Reading a nanobody interface on an NADPH-dependent oxidoreductase

A phenylalanine on one of the target's helices offers a flat, greasy ring at a site otherwise rich in charged residues and glycine-containing loops. The target is an NADPH-dependent oxidoreductase from Pseudomonadota, and the binder is a nanobody with three variable loops, CDR1 to CDR3. All structures and binding effects here are computed, not measured.

Target sequence: MPAAQAASNDVVRNLLGHRSVRAYLPRAVPDEVLVAAIAAAQSASTSSNLQAWSVVTVTDPLRKARLAALAGKQRHVEEAPLFLAWVLDLSRLRRAGESKREATDGLDYLESFVVGAVDTTLAAQNAAVAFESFGLGLVFIGGMRNRPEAVARELGLPQSSMVLFGMCVGYPDPDQLPAIKPRLPQAVVLHREQYNVAAERGAVDTYDRCVFDYLRERGDAGGTWTDVAVERVRGPEALSGRDRLRDALSGLAFKLL

Starting nanobody: QVQLQESGGGSVQAGGSLKLSCAASGRFSGILSFGWFRQAPGQDREFVATIARTGYTNYADSVKGRFTISRDNAKNTGYLQMNSLKPEDTAVYYCAAARVSLEDDGGNTLYWGQGTQVTVSS

Folding the sequences together gives this model.
């Protein structure tokens, strides 16, 4: 549980209220809310001001259906009134260098991919907070990485860009509002001065019971957090095709030197 | 691909005992949990008990102290020992098994048995 004695304000309360919403009313997301969320995304920290991200909005039902199929049959991708494809985008920097006849070979290195991934994630999370502050619900979609070249073709992405993840956005269906999930104890994730592995002792077991009880109370015969986490990382078959991500990235002109 | 084979149901007088078994077979990397649910005529299916791979358990309040869930990980089999049975325990008992959904990044896939009848007479 987050610390109940922590400092609080409206921003912190909004952040702590996050839940992944996968069921929406048919009501459209107002354009002024989208514009505000993108402004918030543009205000995110970005390494050396590189701004190595872009976003594509999708409302067309046929395009959403094709993206949903690529994301492993996730119906909420099709059903959300607004879908955002968050793009790790090195292509704009490559074009800027080309226009000045300057080398951009650094973009071929793994470091630039990491920069792009961080930039995209920080921008998207700022947008998420903004959407939620307007009463919207959202969920991130990792399935955009299952077949990233096909997603890139669907959205007409240039080389040196890819959809890193998606976001479904809409007004939450109040009859299907999810609960807030329990999180790891703060002592497991927050370390003072140095990393202390011993801080986990017993705390993960306590969290496993908490998650197991949470799932049971919702009528789910799921596992502990540890059981689920291990299954997700056990081997390539659990990665939904993302075990081939390096090859797909090569096909999108990410050399990752 | 996961198939559940239930056994051990039947009729018993109040105060008696039964032990249900649920054997899981098929292709899978492992079962996260076994659970038992029950459904009496005209009622919604209700939770009875569940057990994690590591042995951690949960029970519905109506069965605590009377029912014991267990599992044998080597045999991929879950068990429900039902003691001190009451007429209100009469229901079709369904085994459930959970594993991580390979197609849904946040979900579990639940597999269900066909159910076994438990009847507890006055």
């Amino acid at each position: 549980m987050p610390a109940a004695q922590a400092a609080s304000n409206d921003v912190v309360r909004n952040l702590l209220g996050h839940r992944s919403v996968r069921a929406y009313l048919p009501r459209a997301v107002p354009d002024e809310v989208l514009v505000a969320a993108i402004a918030a995304a543009q205000s995110a920290s970005t390494s050396s001001n590189l701004q190595a991200w872009s976003v594509v909005t999708v409302t067309d039902p046929l395009r959403k259906a094709r993206l949903a199929a690529l994301a492993g049959k996730q119906r909420h991708v099709e059903e959300a009134p607004l879908f955002l494809a968050w793009v790790l985008d090195l292509s704009r920097l490559r074009r800027a260098g080309e226009s000045k006849r300057e080398a951009t070979d650094g973009l071929d290195y793994l470091e630039s991919f990491v920069v792009g991934a961080v930039d995209t994630t920080l921008a998207a999370q700022n947008a998420a907070v903004a959407f939620e502050s307007f009463g919207l619900g959202l969920v991130f979609i990792g399935g955009m990485r299952n077949r990233p070249e096909a997603v890139a073709r669907e959205l007409g992405l240039p080389q040196s860009s890819m959809v890193l993840f998606g976001m479904c956005v809409g007004y939450p269906d109040p009859d299907q509002l999810p609960a807030i999930k329990p999180r790891l104890p703060q002592a497991v994730v927050l370390h003072r001065e140095q990393y202390n592995v011993a801080a986990e002792r017993g705390a993960v077991d306590t969290y496993d019971r908490c998650v197991f009880d949470y799932l049971r109370e919702r009528g789910d015969a799921g596992g502990t957090w540890t059981d689920v986490a291990v299954e997700r990382v056990r081997g390539p078959e659990a990665l939904s095709g993302r075990d081939r991500l390096r090859d797909a990235l090569s096909g999108l002109a990410f050399k990752l030197l | 691909q996961v198939q559940l084979q239930e056994s051990g149901g039947g009729s018993v007088q109040a105060g008696g005992s039964l032990k249900l078994s649920c054997a899981a077979s098929g292709r899978f990397s492992g079962i996260l949990s076994f659970g038992w649910f029950r459904q009496a005529p005209g009622q919604d299916r209700e939770f009875v008990a569940t057990i994690a791979r590591t042995g951690y358990t949960n029970y519905a309040d109506s069965v605590k102290g009377r029912f014991t869930i267990s599992r044998d990980n080597a045999k991929n089999t879950g068990y429900l020992q039902m003691n001190s049975l009451k007429p209100e325990d009469t229901a079709v008992y369904y085994c459930a098994a959970a594993r991580v959904s390979l197609e849904d990044d946040g979900g579990n896939t639940l597999y269900w048995g066909q159910g076994t009848q438990v009847t507890v007479s006055s």

Numbering runs sequentially along each chain, without an antibody numbering scheme. That phenylalanine is the target's Phe212, and the starting binder meets it with CDR2. Each round makes its swaps, always in the binder, on the best design so far.

Round 1. In which direction does L32Y shift predicted affinity for the target?

Result: Downward. Leu32 in CDR1 rests against the target's Asp227 and Val228. Tyrosine brings a larger ring and a hydroxyl, but this variant has no reliable modelled pose, so the contacts cannot explain the drop. The swap is set aside.

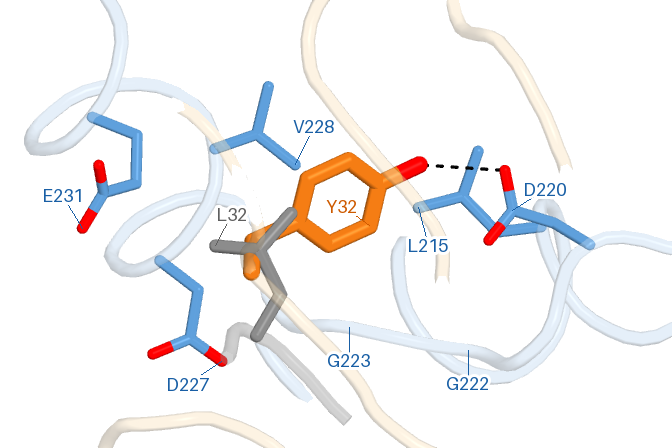
L32Y near the target's Asp220, Asp227 and Val228, with the old side chain gray, the new one orange and target residues blue. The close-ups each come from a single predicted structure, whose polar contacts are dashed; the discussion ignores those that don't recur across predictions.

Round 2. Would E103I disrupt binding?

Result: Yes, binding is predicted to suffer. Glu103 in CDR3 only grazes the target's Gly72 and Lys73, and the variant cannot be placed with confidence. A greasy, branched side chain may suit this polar edge poorly. Glu103 stays.

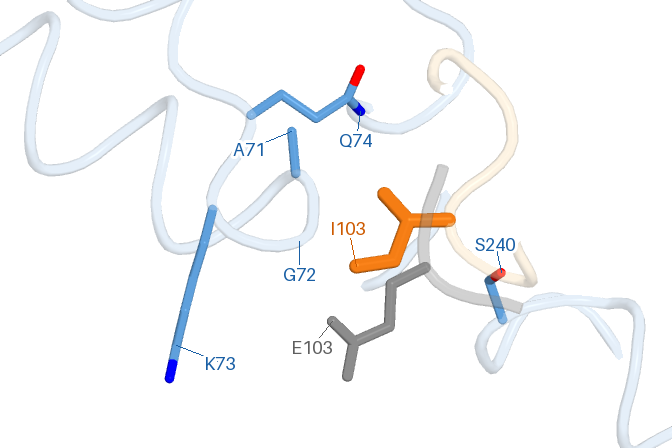
E103I beside the target's Gly72, Lys73 and Gln74.

Round 3. Is A98G likely to hurt the interaction?

Result: Yes, it is expected to. Ala98 in CDR3 lightly touches the target's Ala221 and Gly222. No dependable pose emerges with glycine, whose extra flexibility may loosen the base of the loop. Ala98 stays.

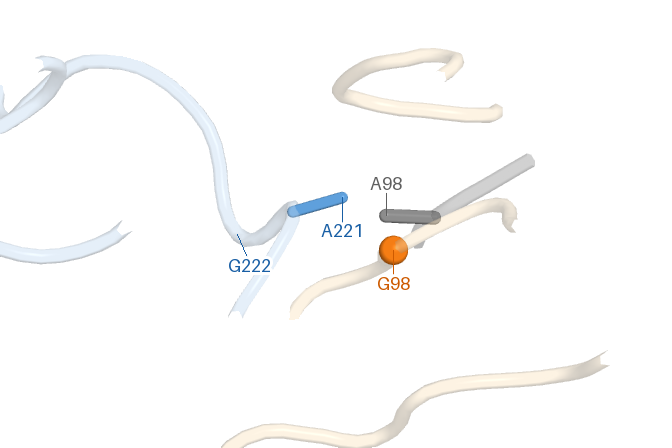
A98G beside the target's Ala221 and Gly222.

Round 4. Is the variant with S33L, A52Y, Y56D and D104E a stronger or weaker binder than the best design so far?

Result: Weaker, by prediction. Before the swaps, binder Ser33 hydrogen-bonds to the backbone of target Ala221 and Gly222, Ala52 and Tyr56 lie against Phe212, and Asp104 makes a backbone hydrogen bond to Arg232. Leucine lacks serine's hydroxyl, and aspartate at 56 would put a negative charge near the target's Asp213. With no trustworthy pose, no single swap can be blamed, and none is kept.

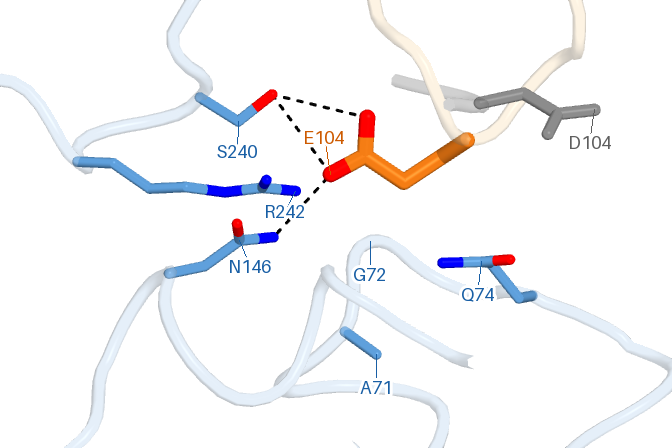
D104E near the target's Gln74, Asn146 and Arg242.

Round 5. Does S29K make the binder less effective?

Result: Yes, it is modelled as less effective. Ser29 in CDR1 hydrogen-bonds to the target's Glu231. Lysine might seem a natural partner for that acid, but the target's Arg234 is also nearby and could repel it. The pose is too uncertain to test that idea, and Ser29 stays.

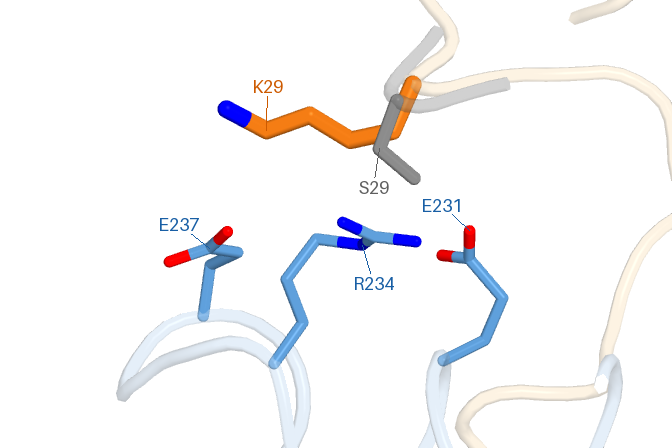
S29K near the target's Glu231, Arg234 and Glu237.

Round 6. Is the Y56V variant likely to gain or lose affinity?

Result: It is predicted to lose affinity. Tyr56 in CDR2 lies against the target's Arg209, Phe212 and Asp213 and hydrogen-bonds to Asp213. The valine variant finds no convincing pose, plausibly because it has neither the ring's reach nor its hydroxyl. Tyr56 stays.

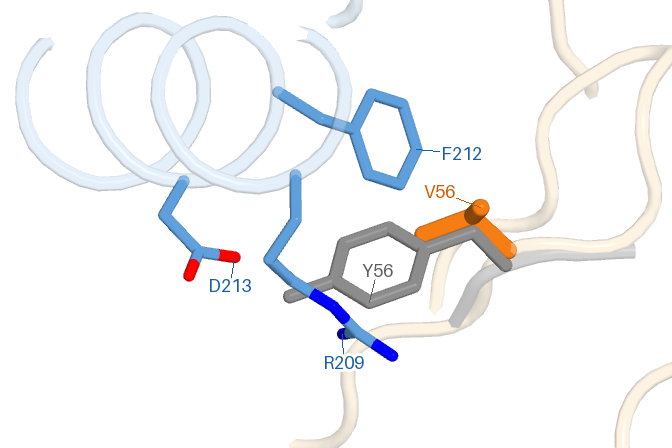
Y56V beside the target's Arg209, Phe212 and Asp213.

Round 7. Which way do Y56N, Y59F, S101I and G107V together move affinity?

Result: Computed affinity drops. The binder again gives up the ring at 56. It also alters Tyr59 and Ser101, whose backbones hydrogen-bond to the target's Arg216 and Arg232 respectively, and Gly107, which brushes Arg232. The new pose is uncertain. Losing the ring fits Round 6, though the other swaps may contribute, and all are dropped.

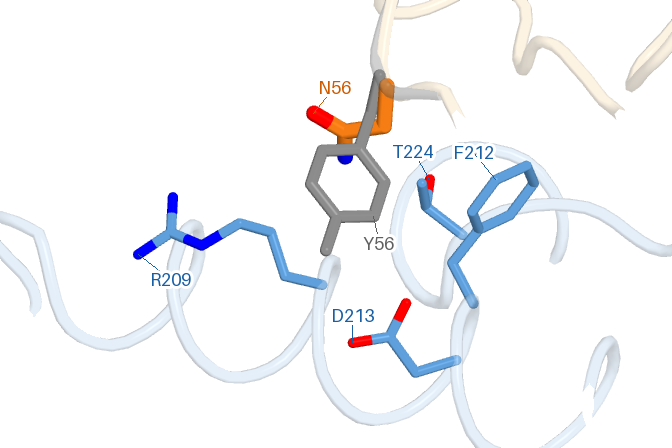
Y56N, with the variant laid onto the earlier design's pose, near the target's Arg209, Phe212 and Asp213.

Round 8. Would Y59N disrupt binding?

Result: No, predicted binding looks undisturbed. The backbone hydrogen bond from Tyr59 in CDR2 to the target's Arg216 goes, and Asn59 makes no lasting contact. Binder Asp104 also loses its backbone bond to Arg232. Neither bond appears essential, but with nothing gained the swap is not kept.

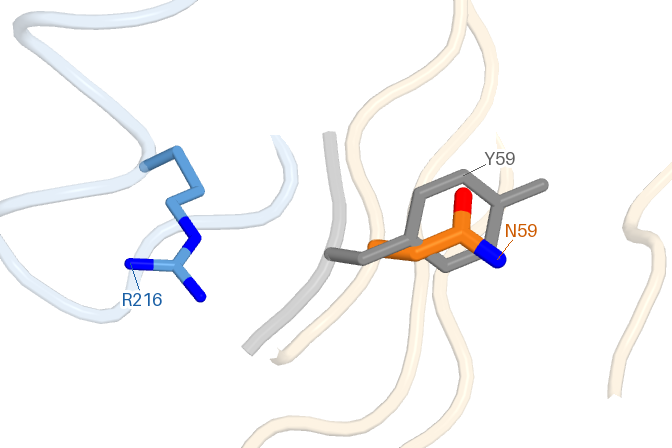
Y59N beside the target's Arg216.

Round 9. Is T54S likely to hurt the interaction?

Result: No, it is expected to help, and it is carried forward. In CDR2, both threonine and serine only skim the target's Thr224 and Asp227. Elsewhere, binder Asn108 gains a hydrogen bond to the backbone of target Ala221 as Ser33 loses one. Removing a methyl group may let the loops settle differently, but the contacts do not clearly explain the gain.

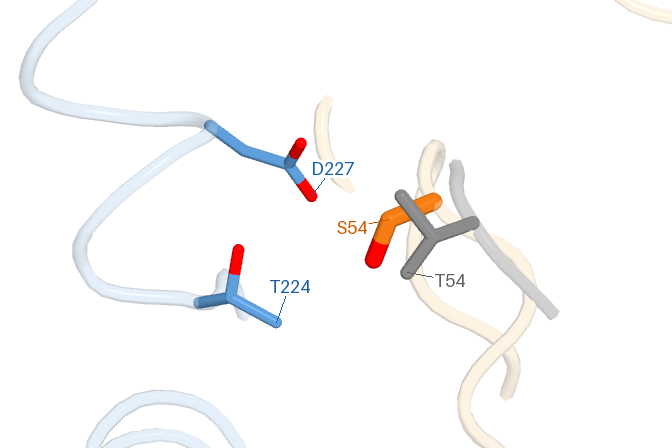
T54S beside the target's Thr224 and Asp227.

Round 10. Is the variant with G106D and G107E stronger or weaker than the best design so far?

Result: It is predicted to be stronger, and both swaps are kept. In CDR3, Gly106 scarcely reaches the target's Lys181 and Gly107 has no regular partner. Asp106 and Glu107 each form a salt bridge with the target's Arg22, and Glu107 also lies against it. Pairing acids with this positive side chain probably explains the gain, though their shares cannot be separated.

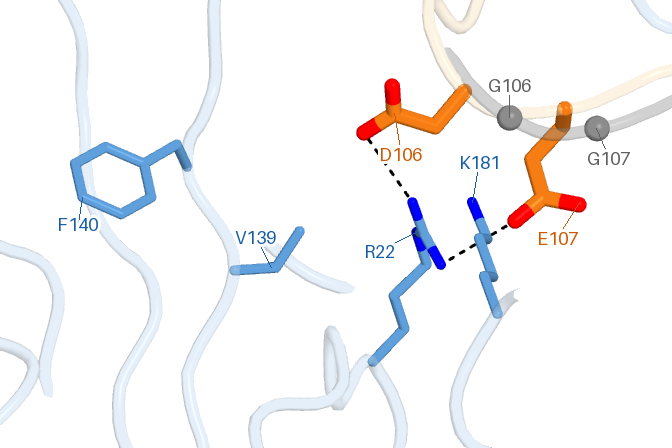
G106D and G107E near the target's Arg22 and Lys181.

Round 11. Does A52N make the binder less effective?

Result: Yes, far less effective in the prediction. Ala52 in CDR2 sits against the target's Phe212, and the asparagine variant has no credible pose. A polar amide may fit badly against that ring, where alanine offers a compact nonpolar surface. The swap is discarded.

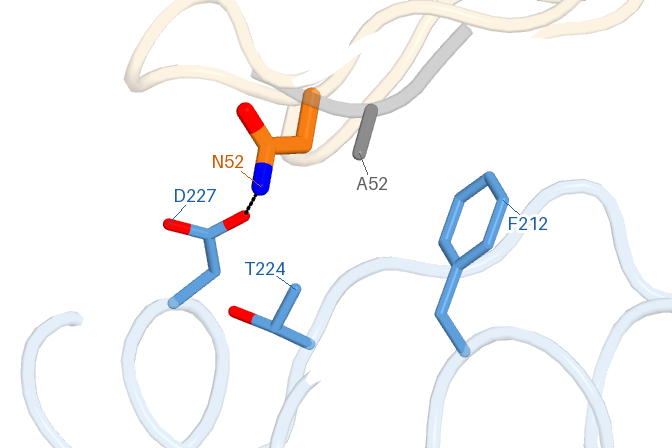
A52N near the target's Phe212, Thr224 and Asp227.

Round 12. Do A52T, N58D, S101N and L102F together gain or lose affinity?

Result: They are predicted to gain affinity, and all are carried forward. In CDR2, Thr52 keeps alanine's contact with the target's Phe212 and adds Gly223; unlike asparagine, it has a methyl group to offer the ring. Asp58 trades Asn58's hydrogen bond to target Asp213 for a salt bridge with Arg216, and it touches Phe212.

In CDR3, Asn101 keeps serine's backbone bond to the target's Arg232. Phe102 retains leucine's backbone bond to Ser240, adds one to Arg232 and spreads over Glu231, Arg232 and Ala238. Better charge pairing and broader packing could both help, but no swap is tested alone.

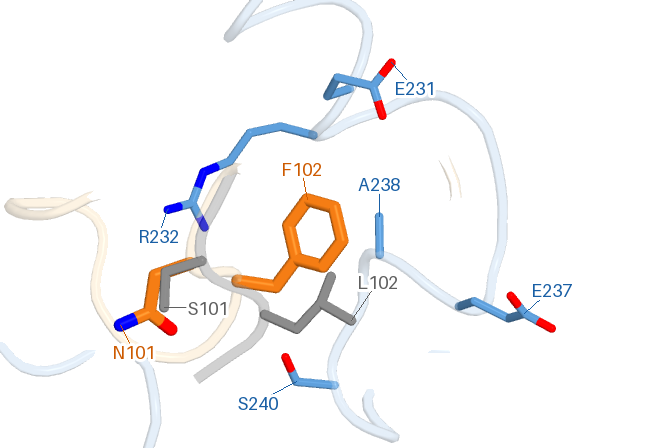
L102F and S101N near the target's Glu231, Arg232, Ala238 and Ser240.

Round 13. In which direction do G30L and D58T shift affinity?

Result: Predicted affinity falls sharply. Gly30 in CDR1 hardly meets the target's Glu231, whereas Leu30 presses against Glu231 and Arg234, and binder Ser29 loses its hydrogen bond to Glu231. Thr58 still touches the target's Phe212 and Arg216 but cannot make aspartate's salt bridge. The lost charge pair or a greasy group among charges could be responsible. Neither swap is kept.

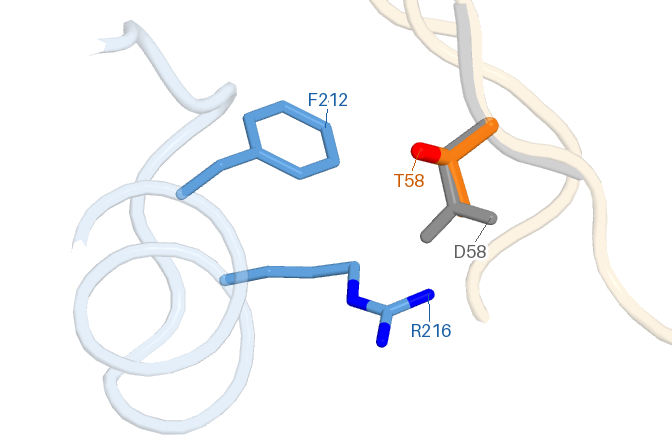
D58T, with the old binder laid onto the new pose, beside the target's Phe212 and Arg216.

Round 14. Would R27G, G30S, T50S and D106F together disrupt binding?

Result: Yes, modelled binding weakens. Binder position 27 has no stable contact either way. Ser30 gains a hydrogen bond to the target's Glu231 while Ser29 loses its own. Ser50 keeps threonine's bond to the backbone of Ala221 but no longer touches Arg216. Phe106 rests on the target's Lys181, giving up Asp106's salt bridge with Arg22. That loss is a plausible but unisolated cause, and the set is dropped.

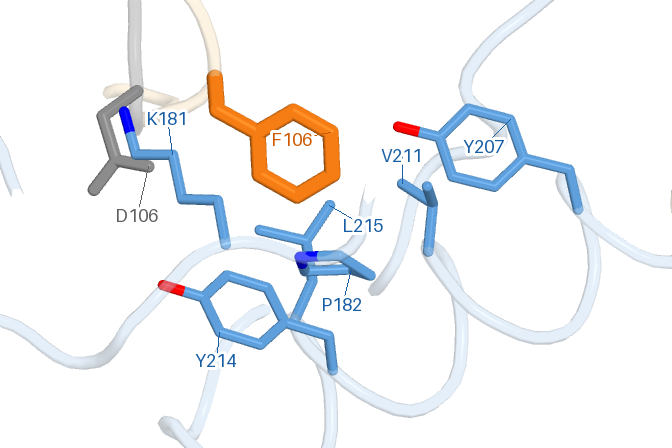
D106F, with the old binder laid onto the new pose, near the target's Lys181, Pro182 and Tyr214.

Round 15. Are S33V, S54G, T57S and V100I likely to hurt the interaction?

Result: Yes, the predicted loss is large. Val33 leans on the target's Ala221, which Ser33 only brushes at this stage. Gly54 keeps the backbone bond to target Asp227 but loses the one Ser54 now makes with its side chain. Ser57 gives up a faint touch on Phe212. Ile100, though larger than valine, keeps only Glu231, losing Val228 and Arg232. A poorer fit at 100 and the missing hydroxyl at 54 may both matter. None is kept.

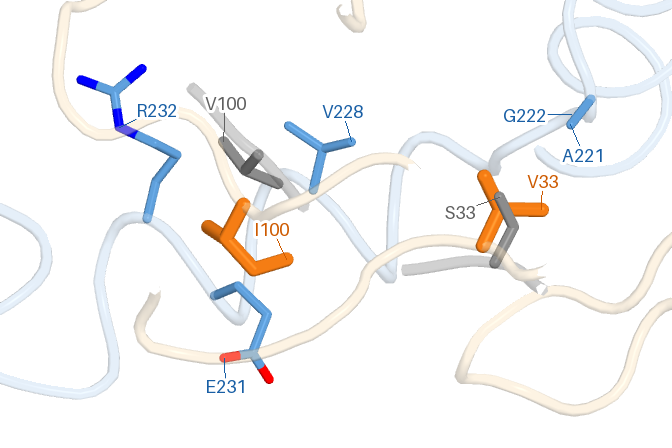
V100I and S33V near the target's Ala221, Val228, Glu231 and Arg232.

Round 16. With L32Y made on the current design, is the variant stronger or weaker than the best design so far?

Result: Stronger, by prediction, and the swap is kept. Tyr32 preserves leucine's packing on the target's Asp227 and Val228, extends to Gly223 and hydrogen-bonds to Asp220. Binder Ser33 regains a bond to the backbone of Gly222 and Thr52 gains one to Asp227, while Ser29 loses its bond to Glu231. The same swap fares worse in Round 1, so the intervening changes probably create a setting in which the ring and hydroxyl can be used.

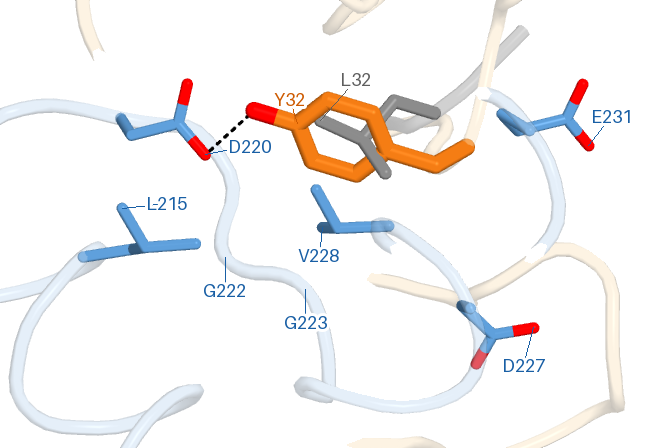
L32Y near the target's Asp220, Gly223, Asp227 and Val228.

This design is the best overall. It carries L32Y, A52T, T54S, N58D, S101N, L102F, G106D and G107E, has a confidently modelled interface, and is predicted to bind far better than the start.

Final nanobody: QVQLQESGGGSVQAGGSLKLSCAASGRFSGIYSFGWFRQAPGQDREFVATITRSGYTDYADSVKGRFTISRDNAKNTGYLQMNSLKPEDTAVYYCAAARVNFEDDDENTLYWGQGTQVTVSS

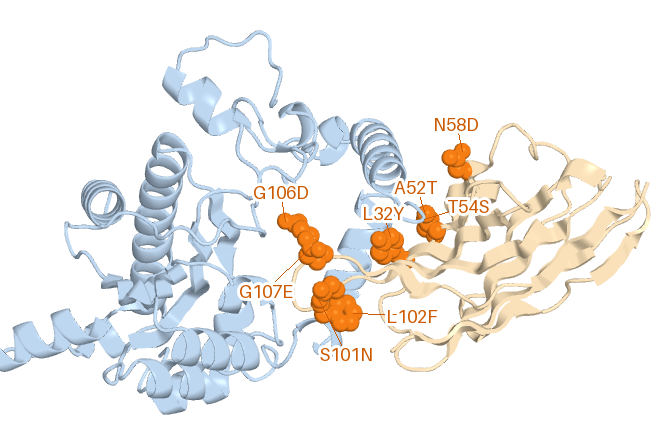
The whole final complex, with the target pale blue, the binder pale orange and side chains that differ from the start as orange spheres.

What does this target want from a binder? Around the target's Phe212, the predictions favor an aromatic ring at binder position 56 and a compact residue such as threonine at 52. Along the target's Asp220 to Asp227 stretch, they favor hydroxyl groups: serines at 33 and 54 and, once the other swaps are in place, tyrosine at 32. Val100 and Phe102 supply packing from the target's Val228 to Ala238.

The predictions also favor acids in CDR3. In the final model, binder Asp104, Asp106 and Glu107 pair with the target's Arg22, Asp106 also reaches Lys181, and Glu103 hydrogen-bonds to Gln74 and Asn146. Asp58 belongs to the favored design too, although its salt bridge with Arg216 is absent from that model.

The predictions disfavor asparagine at 52, valine at 56, lysine at 29, glycine at 98 and isoleucine at 103, each tested alone, and less certainly the removal of the acids at 58 and 106. Each preference holds for the design in which it is tested and may change as the rest of the interface does.